The target is a bacterial DUF4926 domain-containing protein: MPELFDVVELTVDIPEHGLCAGMQGTIVHCHSGSYEAEFSNGAGETLDFLSLVPEQFIVVWRARTKSWVPLRERIAVLMDRLPEEAEREILDLAYILHARKHQSLTRRDAV

The starting binder is a minibinder of 83 residues: SFEETKQRQIQALQAAARFAAKNPGSEELKRNLRNSARDFVRWLHEQGFSDEDREEVVDLFRYDFERALSDADIRELIRLLDQ

Folding the sequences together gives this model.
């Protein structure tokens, strides 16, 4: 559950505010089911304060624990939002990456 | 790392201060900012911090909180930092 001062990353574009998926903001206030987040430019100037719903973002840094959310947790949140066919595509990619790692380790045995 | 975590907390506190300043009638936002700043000071003491770190945090409290919190609140935060 998102909390005050968590860093969030958009999973959708919000073109009316000039924001894209992948942009990060900071939660500055929590409501029931929605969150106020600040997005700023590289100069630290506030671009916008936006009210977001949980489906529009993932948490990437937890203020309570002062640590990054592990990538597997971020993937799990996104998979919960995906239909089964997309989940299977993710699994297929995981197999490809796993096989690539095994092949890389095999090639390095000459060192 | 300490430096990265410190900077994230400073950035979050700055964002919260800007939001509270835009909503000056909200006692909830002011309370949230005070409590979060106290937690940050506690964390700094747990980690240990340099005189340079202290100067950076005092500047945060004096300049970034000026429009969000009272002078008394800001002096109290600096007092806690110096304990």
């Amino acid at each position: 559950m998102p909390e005050l001062f968590d860093v969030v990353e958009l999973t959708v574009d919000i073109p009316e505010h000039g924001l894209c998926a992948g942009m990060q903001g900071t939660i500055v206030h929590c409501h029931s089911g929605s969150y106020e987040a600040e997005f700023s430019n590289g100069a630290g100037e506030t671009l916008d304060f936006l009210s977001l719903v949980p489906e529009q973002f993932i948490v990437v840094w937890r203020a309570r624990t002062k640590s990054w959310v592990p990538l597997r947790e971020r993937i799990a949140v996104l998979m919960d939002r995906l239909p089964e066919e997309a989940e299977r595509e993710i699994l297929d990619l995981a197999y490809i990456l796993h096989a690539r790692k095994h092949q890389s380790l095999t090639r390095r045995d000459a060192v | 790392s300490f430096e990265e975590t410190k900077q994230r907390q400073i950035q979050a506190l700055q964002a919260a201060a800007r939001f509270a300043a835009k909503n000056p009638g909200s006692e909830e936002l002011k309370r949230n900012l005070r409590n979060s700043a106290r937690d940050f000071v506690r964390w700094l003491h747990e980690q240990g911090f340099s005189d340079e770190d202290r100067e950076e945090v005092v500047d945060l409290f004096r300049y970034d909180f000026e429009r969000a919190l009272s002078d008394a609140d800001i002096r109290e935060l600096i007092r806690l930092l110096d304990q």

The site lies mostly on the target's strands, and the binder meets it with two helices. Helix 1 runs from target W61, K66 and W68, across target F5, to a patch formed by target V28, H29, E36 and F49. Along the way, binder R18 forms a salt bridge with target E38 and a hydrogen bond to target T46. Helix 2 adds contacts with target L4, F5, H29 and K66. Every structure and effect described here is computed, not measured.

Each step makes one or two substitutions in the parent sequence, meaning the best design up to that point, and is compared with it.

Step 1 combines A16→L in helix 1 with W43→L in helix 2, and the pair greatly boosts predicted affinity for the target. Binder A16 touches only target F5, whereas leucine also reaches target V28. At position 43, tryptophan rests against target K66 and the smaller leucine only grazes it. Binder R18 also gains contact with target F49. The benefit could come from fuller hydrophobic packing, from removing a bulky ring, or from both. Both substitutions enter the parent sequence.

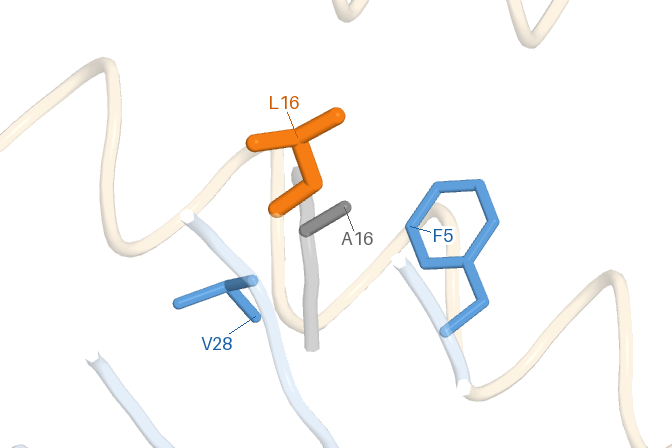
A16→L beside target F5 and V28, with the old side chain in gray, the new one in orange and target residues in blue. Here and below, any dashes link polar atoms that lie close in one sampled model; the text follows the consensus of the predictions, so the two can differ.

In step 2, the variant with A15→K and K22→A is predicted to bind far less strongly than the parent sequence. In the parent, these helix 1 residues lie against target E38 and F49, respectively. The variant cannot be placed reliably on the target, so its contacts are unknown. Lysine may be too long for position 15 despite the nearby negative charge, or the shortened residue 22 may lose useful packing. Neither substitution is kept.

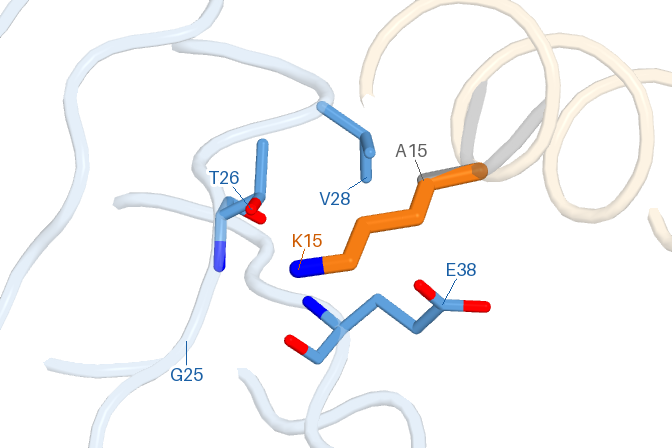
A15→K, with the variant laid onto the earlier design's pose, near target G25, T26, V28 and E38.

Step 3 makes T5→M and E28→S, and this form of the binder is modelled to grip the target far less tightly. Methionine keeps the contact that threonine makes from helix 1 to target K66. In helix 2, the short serine scarcely reaches target H29, which glutamate lies against, and binder R18 also loses target F49. These losses may contribute, though the two substitutions cannot be judged separately here. The parent sequence stays as it is.

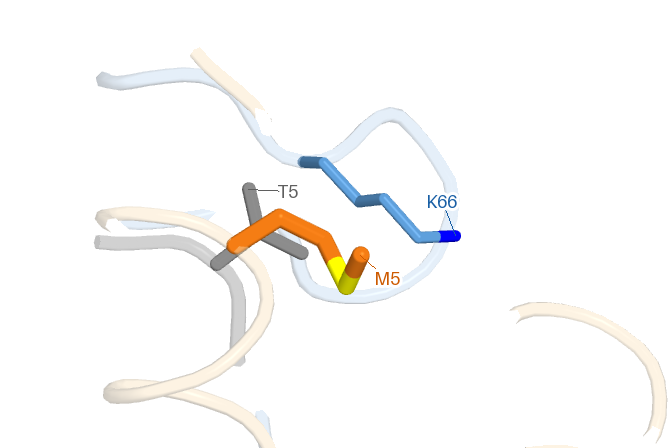
T5→M next to target K66.

Under R8→Y and L16→V, in step 4, predicted binding is severely impaired. Tyrosine meets target W61 and W68 from helix 1, as arginine does, and valine retains leucine's contacts with target F5 and V28. Only the contact between binder R18 and target F49 disappears, so the contacts offer little explanation for so large a drop. The pair is set aside.

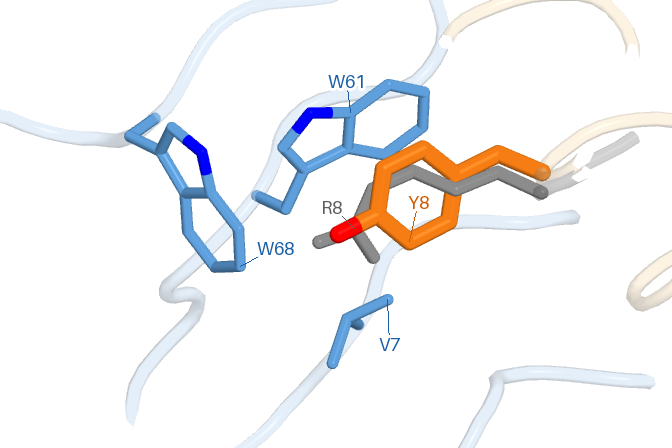
R8→Y among target V7, W61 and W68.

Step 5 pairs L16→V with S36→G, which raises predicted affinity. Valine again spans target F5 and V28, while glycine in helix 2 gives up most of serine's contact with target F5. Elsewhere, binder E4 gains a hydrogen bond to target W68, binder A15 meets target T26 and binder N32 meets target L4, though binder R18 loses target F49. Removing the serine side chain may let the helices settle differently. Since valine is shared with step 4, tyrosine becomes the likelier cause of that earlier drop. V16 and G36 are carried forward.

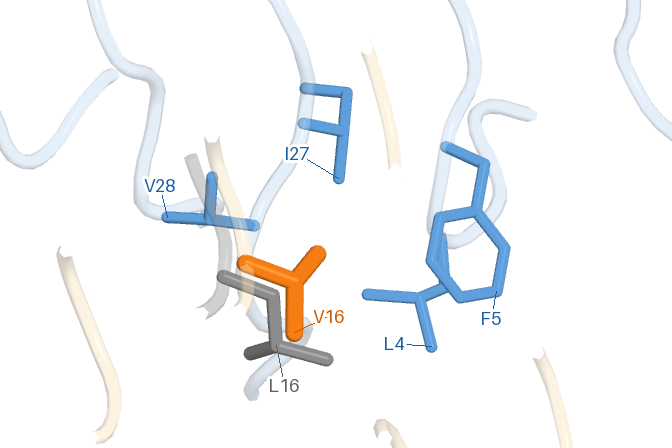
L16→V with target L4, F5, I27 and V28.

Step 6 assesses the L43→M variant, which is expected to bind about as strongly as the parent sequence. In the current parent, leucine lies against target K66. Methionine does the same, and binder Q9 picks up a contact with that lysine too. Either aliphatic side chain seems to suit the lysine's hydrocarbon stem, and L43 stays.

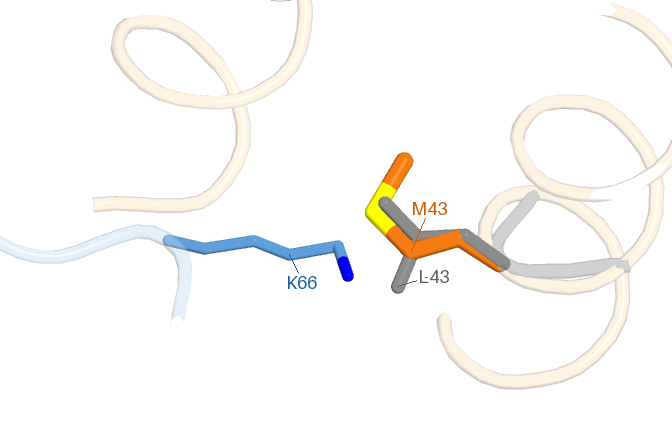
L43→M next to target K66.

With G36→R and L43→Y, the step 7 form of the binder has a weaker predicted grip on the target. Arginine reaches target L4 and F5 and forms a hydrogen bond to the backbone of that leucine, while tyrosine keeps the contact with target K66. Binder R8 and Q9 also gain target V7 and K66, respectively. The added contacts do not explain the decline, although extra bulk on helix 2 could disturb the fit. Neither substitution is retained.

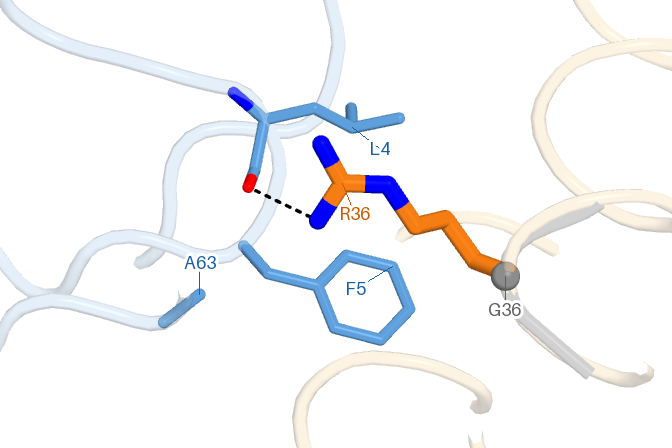
G36→R beside target L4, F5 and A63.

In step 8, computed binding under F19→Y is essentially preserved. Both rings extend from helix 1 to the same patch of target V28, H29, E36 and F49. The added hydroxyl makes no new hydrogen bond, which suggests that the shared aromatic ring does the work. The parent sequence keeps F19.

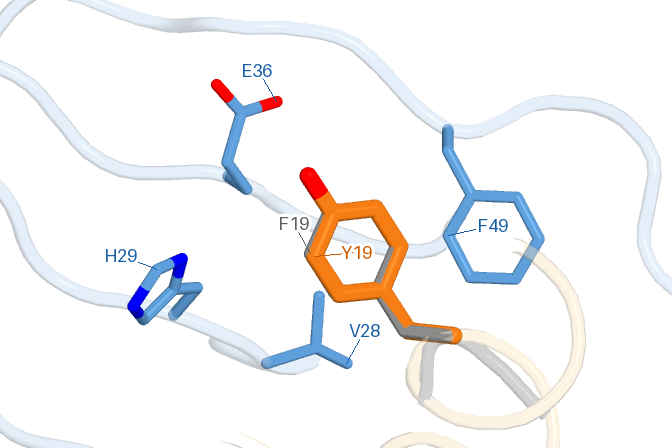
F19→Y among target V28, H29, E36 and F49.

Step 9 introduces V16→I and F19→L, which together severely compromise predicted affinity. In the parent, these two residues share target V28 and between them cover the surface from target F5 to F49. No reliable arrangement of the variant's complex emerges. Position 16 has already accommodated leucine, which is the same size as isoleucine, so loss of the flat ring at 19 is the more plausible cause, though a poor fit of isoleucine remains possible. The parent sequence is unchanged.

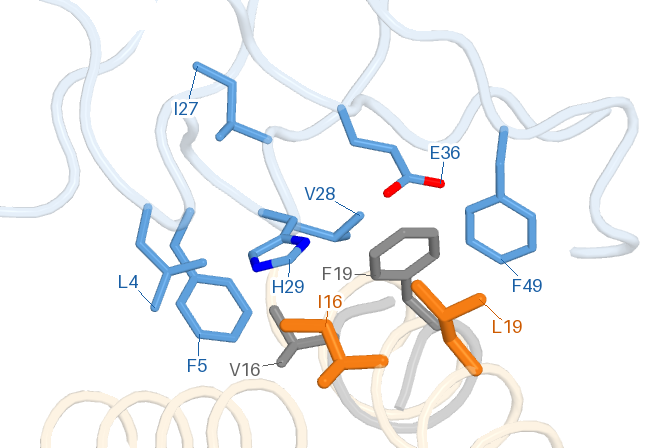
F19→L and V16→I with target L4, F5, I27, V28, H29, E36 and F49.

Step 10 assesses E28→S alone, and the variant is predicted to bind less strongly than the parent sequence. Glutamate lies against target H29 and, in this parent, forms a hydrogen bond to it, whereas serine only brushes the histidine. The reach of glutamate and its carboxylate probably both help. This substitution may therefore account for part of the drop in step 3, although the parent there is different. E28 stays.

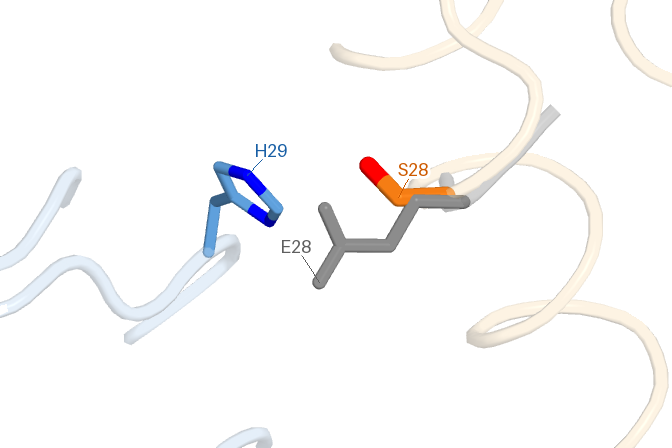
E28→S next to target H29.

The T5→I and A12→Q form, in step 11, is modelled to grip the target about as tightly as the parent. Isoleucine keeps the contact with target K66. Alanine at 12 touches only target F5, while glutamine adds a hydrogen bond to that residue's backbone and reaches target T26 and W61. Binder R8 gains target V7, but binder E4 loses its hydrogen bond to target W68. The gains and losses may cancel, and neither substitution is adopted.

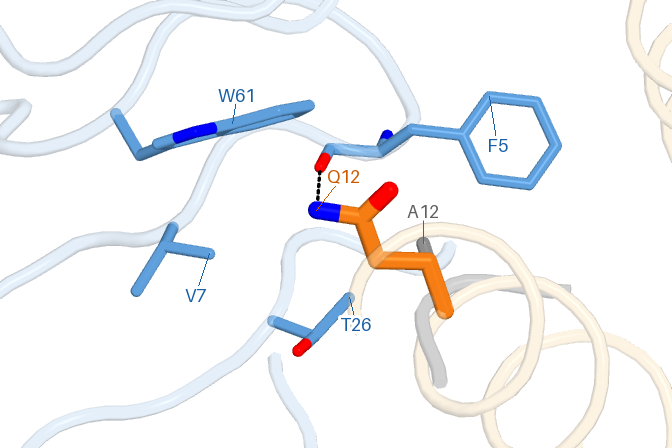
A12→Q among target F5, V7, T26 and W61.

Under R8→I, in step 12, predicted binding is improved. Isoleucine sits against target W61 and W68, just as arginine does. Around it, binder E4 now rests against target W68 as well as hydrogen bonding to it, and binder Q9 meets target W61. A compact, branched hydrocarbon may fit the two tryptophans better than a long, charged side chain. The tyrosine variant in step 4 suggests that shape matters here as well as hydrophobicity. I8 joins the parent sequence.

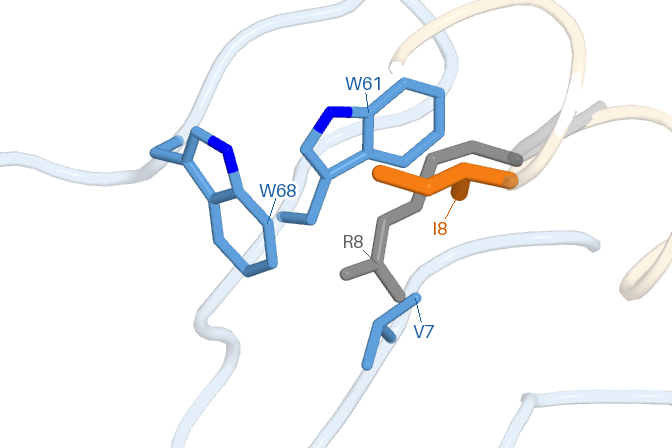
R8→I among target V7, W61 and W68.

Step 13 makes V16→A, which leaves predicted affinity about the same. Alanine still touches target F5 but no longer reaches target V28, and binder A15 loses target T26. Those contacts appear dispensable in this background, which cautions against crediting the gain in step 1 to the larger residue at 16 alone. The parent sequence keeps V16.

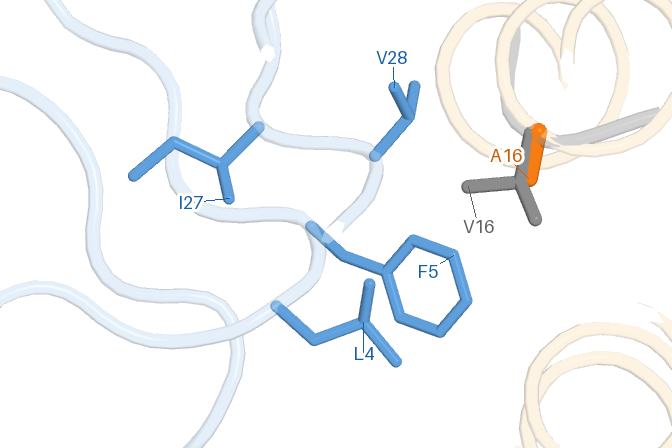
V16→A with target L4, F5, I27 and V28.

In step 14, the L29→D variant is expected to bind about as strongly as the parent sequence. Leucine in helix 2 leans against target H29, and aspartate replaces that packing with a hydrogen bond, while binder E28 loses its own bond to the histidine. The histidine seems simply to trade one acidic partner for another. L29 is retained.

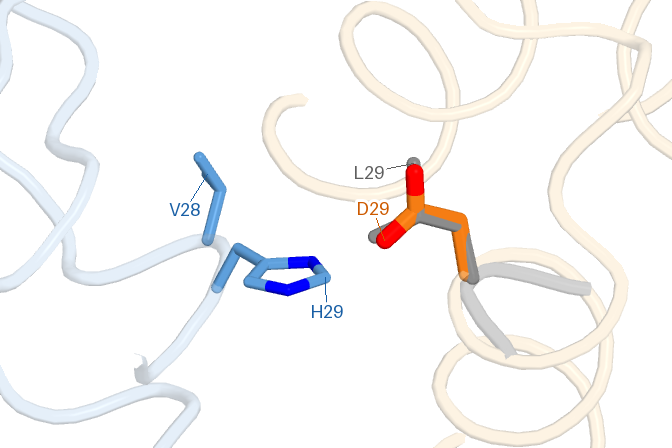
L29→D beside target V28 and H29.

Step 15 combines L13→I and A15→E, and this form is modelled to hold the target less tightly. Isoleucine preserves leucine's contact with target F5. Glutamate keeps alanine's contacts with target T26 and E38 and adds a hydrogen bond to the threonine, but it also brings its negative charge close to that of target E38. Repulsion plausibly outweighs the new bond, although an effect of I13 cannot be excluded. Neither substitution is kept.

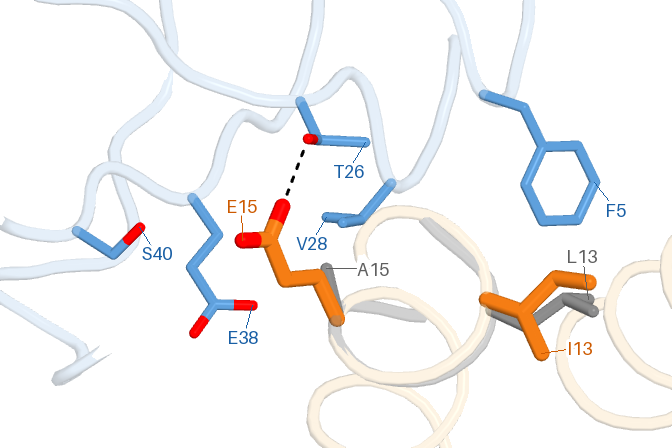
A15→E and L13→I with target F5, T26, V28, E38 and S40.

Under A12→G and A15→G, in step 16, computed binding is roughly preserved. The alanines lie against target F5, T26 and E38, whereas the glycines make only glancing contacts. Binder Q11 gains a hydrogen bond to target S40, and binder E28 loses its bond to target H29. Neither methyl group seems essential, perhaps because these positions mainly let helix 1 lie close to the strands. The parent sequence keeps both alanines.

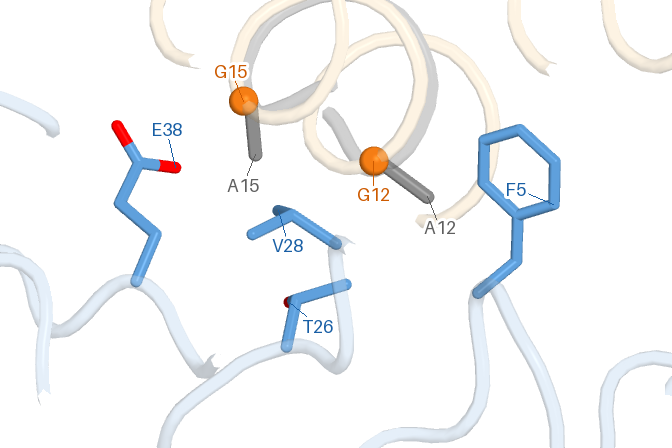
A15→G and A12→G with target F5, T26, V28 and E38.

The best design overall comes from step 12 and differs from the start by R8→I, A16→V, S36→G and W43→L. It is predicted to bind far better than the starting binder, and its interface is modelled with confidence. Its sequence is: SFEETKQIQIQALQAVARFAAKNPGSEELKRNLRNGARDFVRLLHEQGFSDEDREEVVDLFRYDFERALSDADIRELIRLLDQ

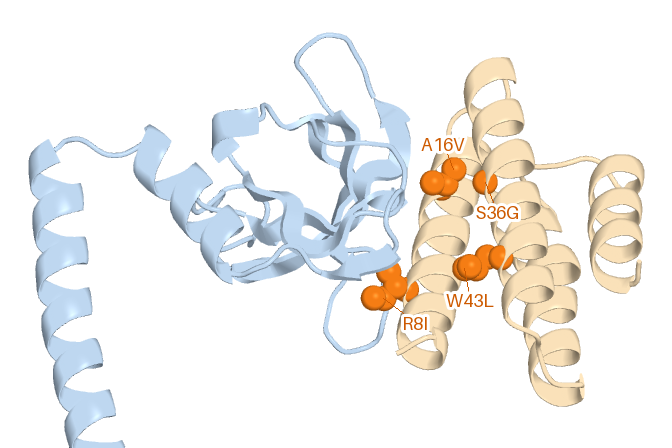
The whole final complex, with the target in pale blue, the binder in pale orange and the side chains that differ from the start as orange spheres.

Against this target, the predictions favor a binder whose helix 1 lays a mostly nonpolar face across the strands. Isoleucine is the best residue tried at position 8, against target W61 and W68. Position 19 appears to need an aromatic ring, phenylalanine or tyrosine, over target V28, H29, E36 and F49. Between them, valine or alanine suffices at 16, beside target F5. Small residues suit position 15, while variants with glycine, alanine or glutamine at 12 fare alike. Binder R18 keeps its salt bridge to target E38 in the final design, though no substitution tests its value.

On helix 2, the predictions favor glutamate at 28 for target H29 and leucine or methionine at 43 for target K66. Glycine at 36 belongs to a favorable pair of substitutions but is never tested alone. The clearest thing to avoid is shortening residue 28 to serine. On the less certain evidence of paired substitutions, the predictions also disfavor a long, charged residue at 15, tyrosine at 8, leucine at 19, and bulky residues at 36 and 43 together, even where such changes add contacts.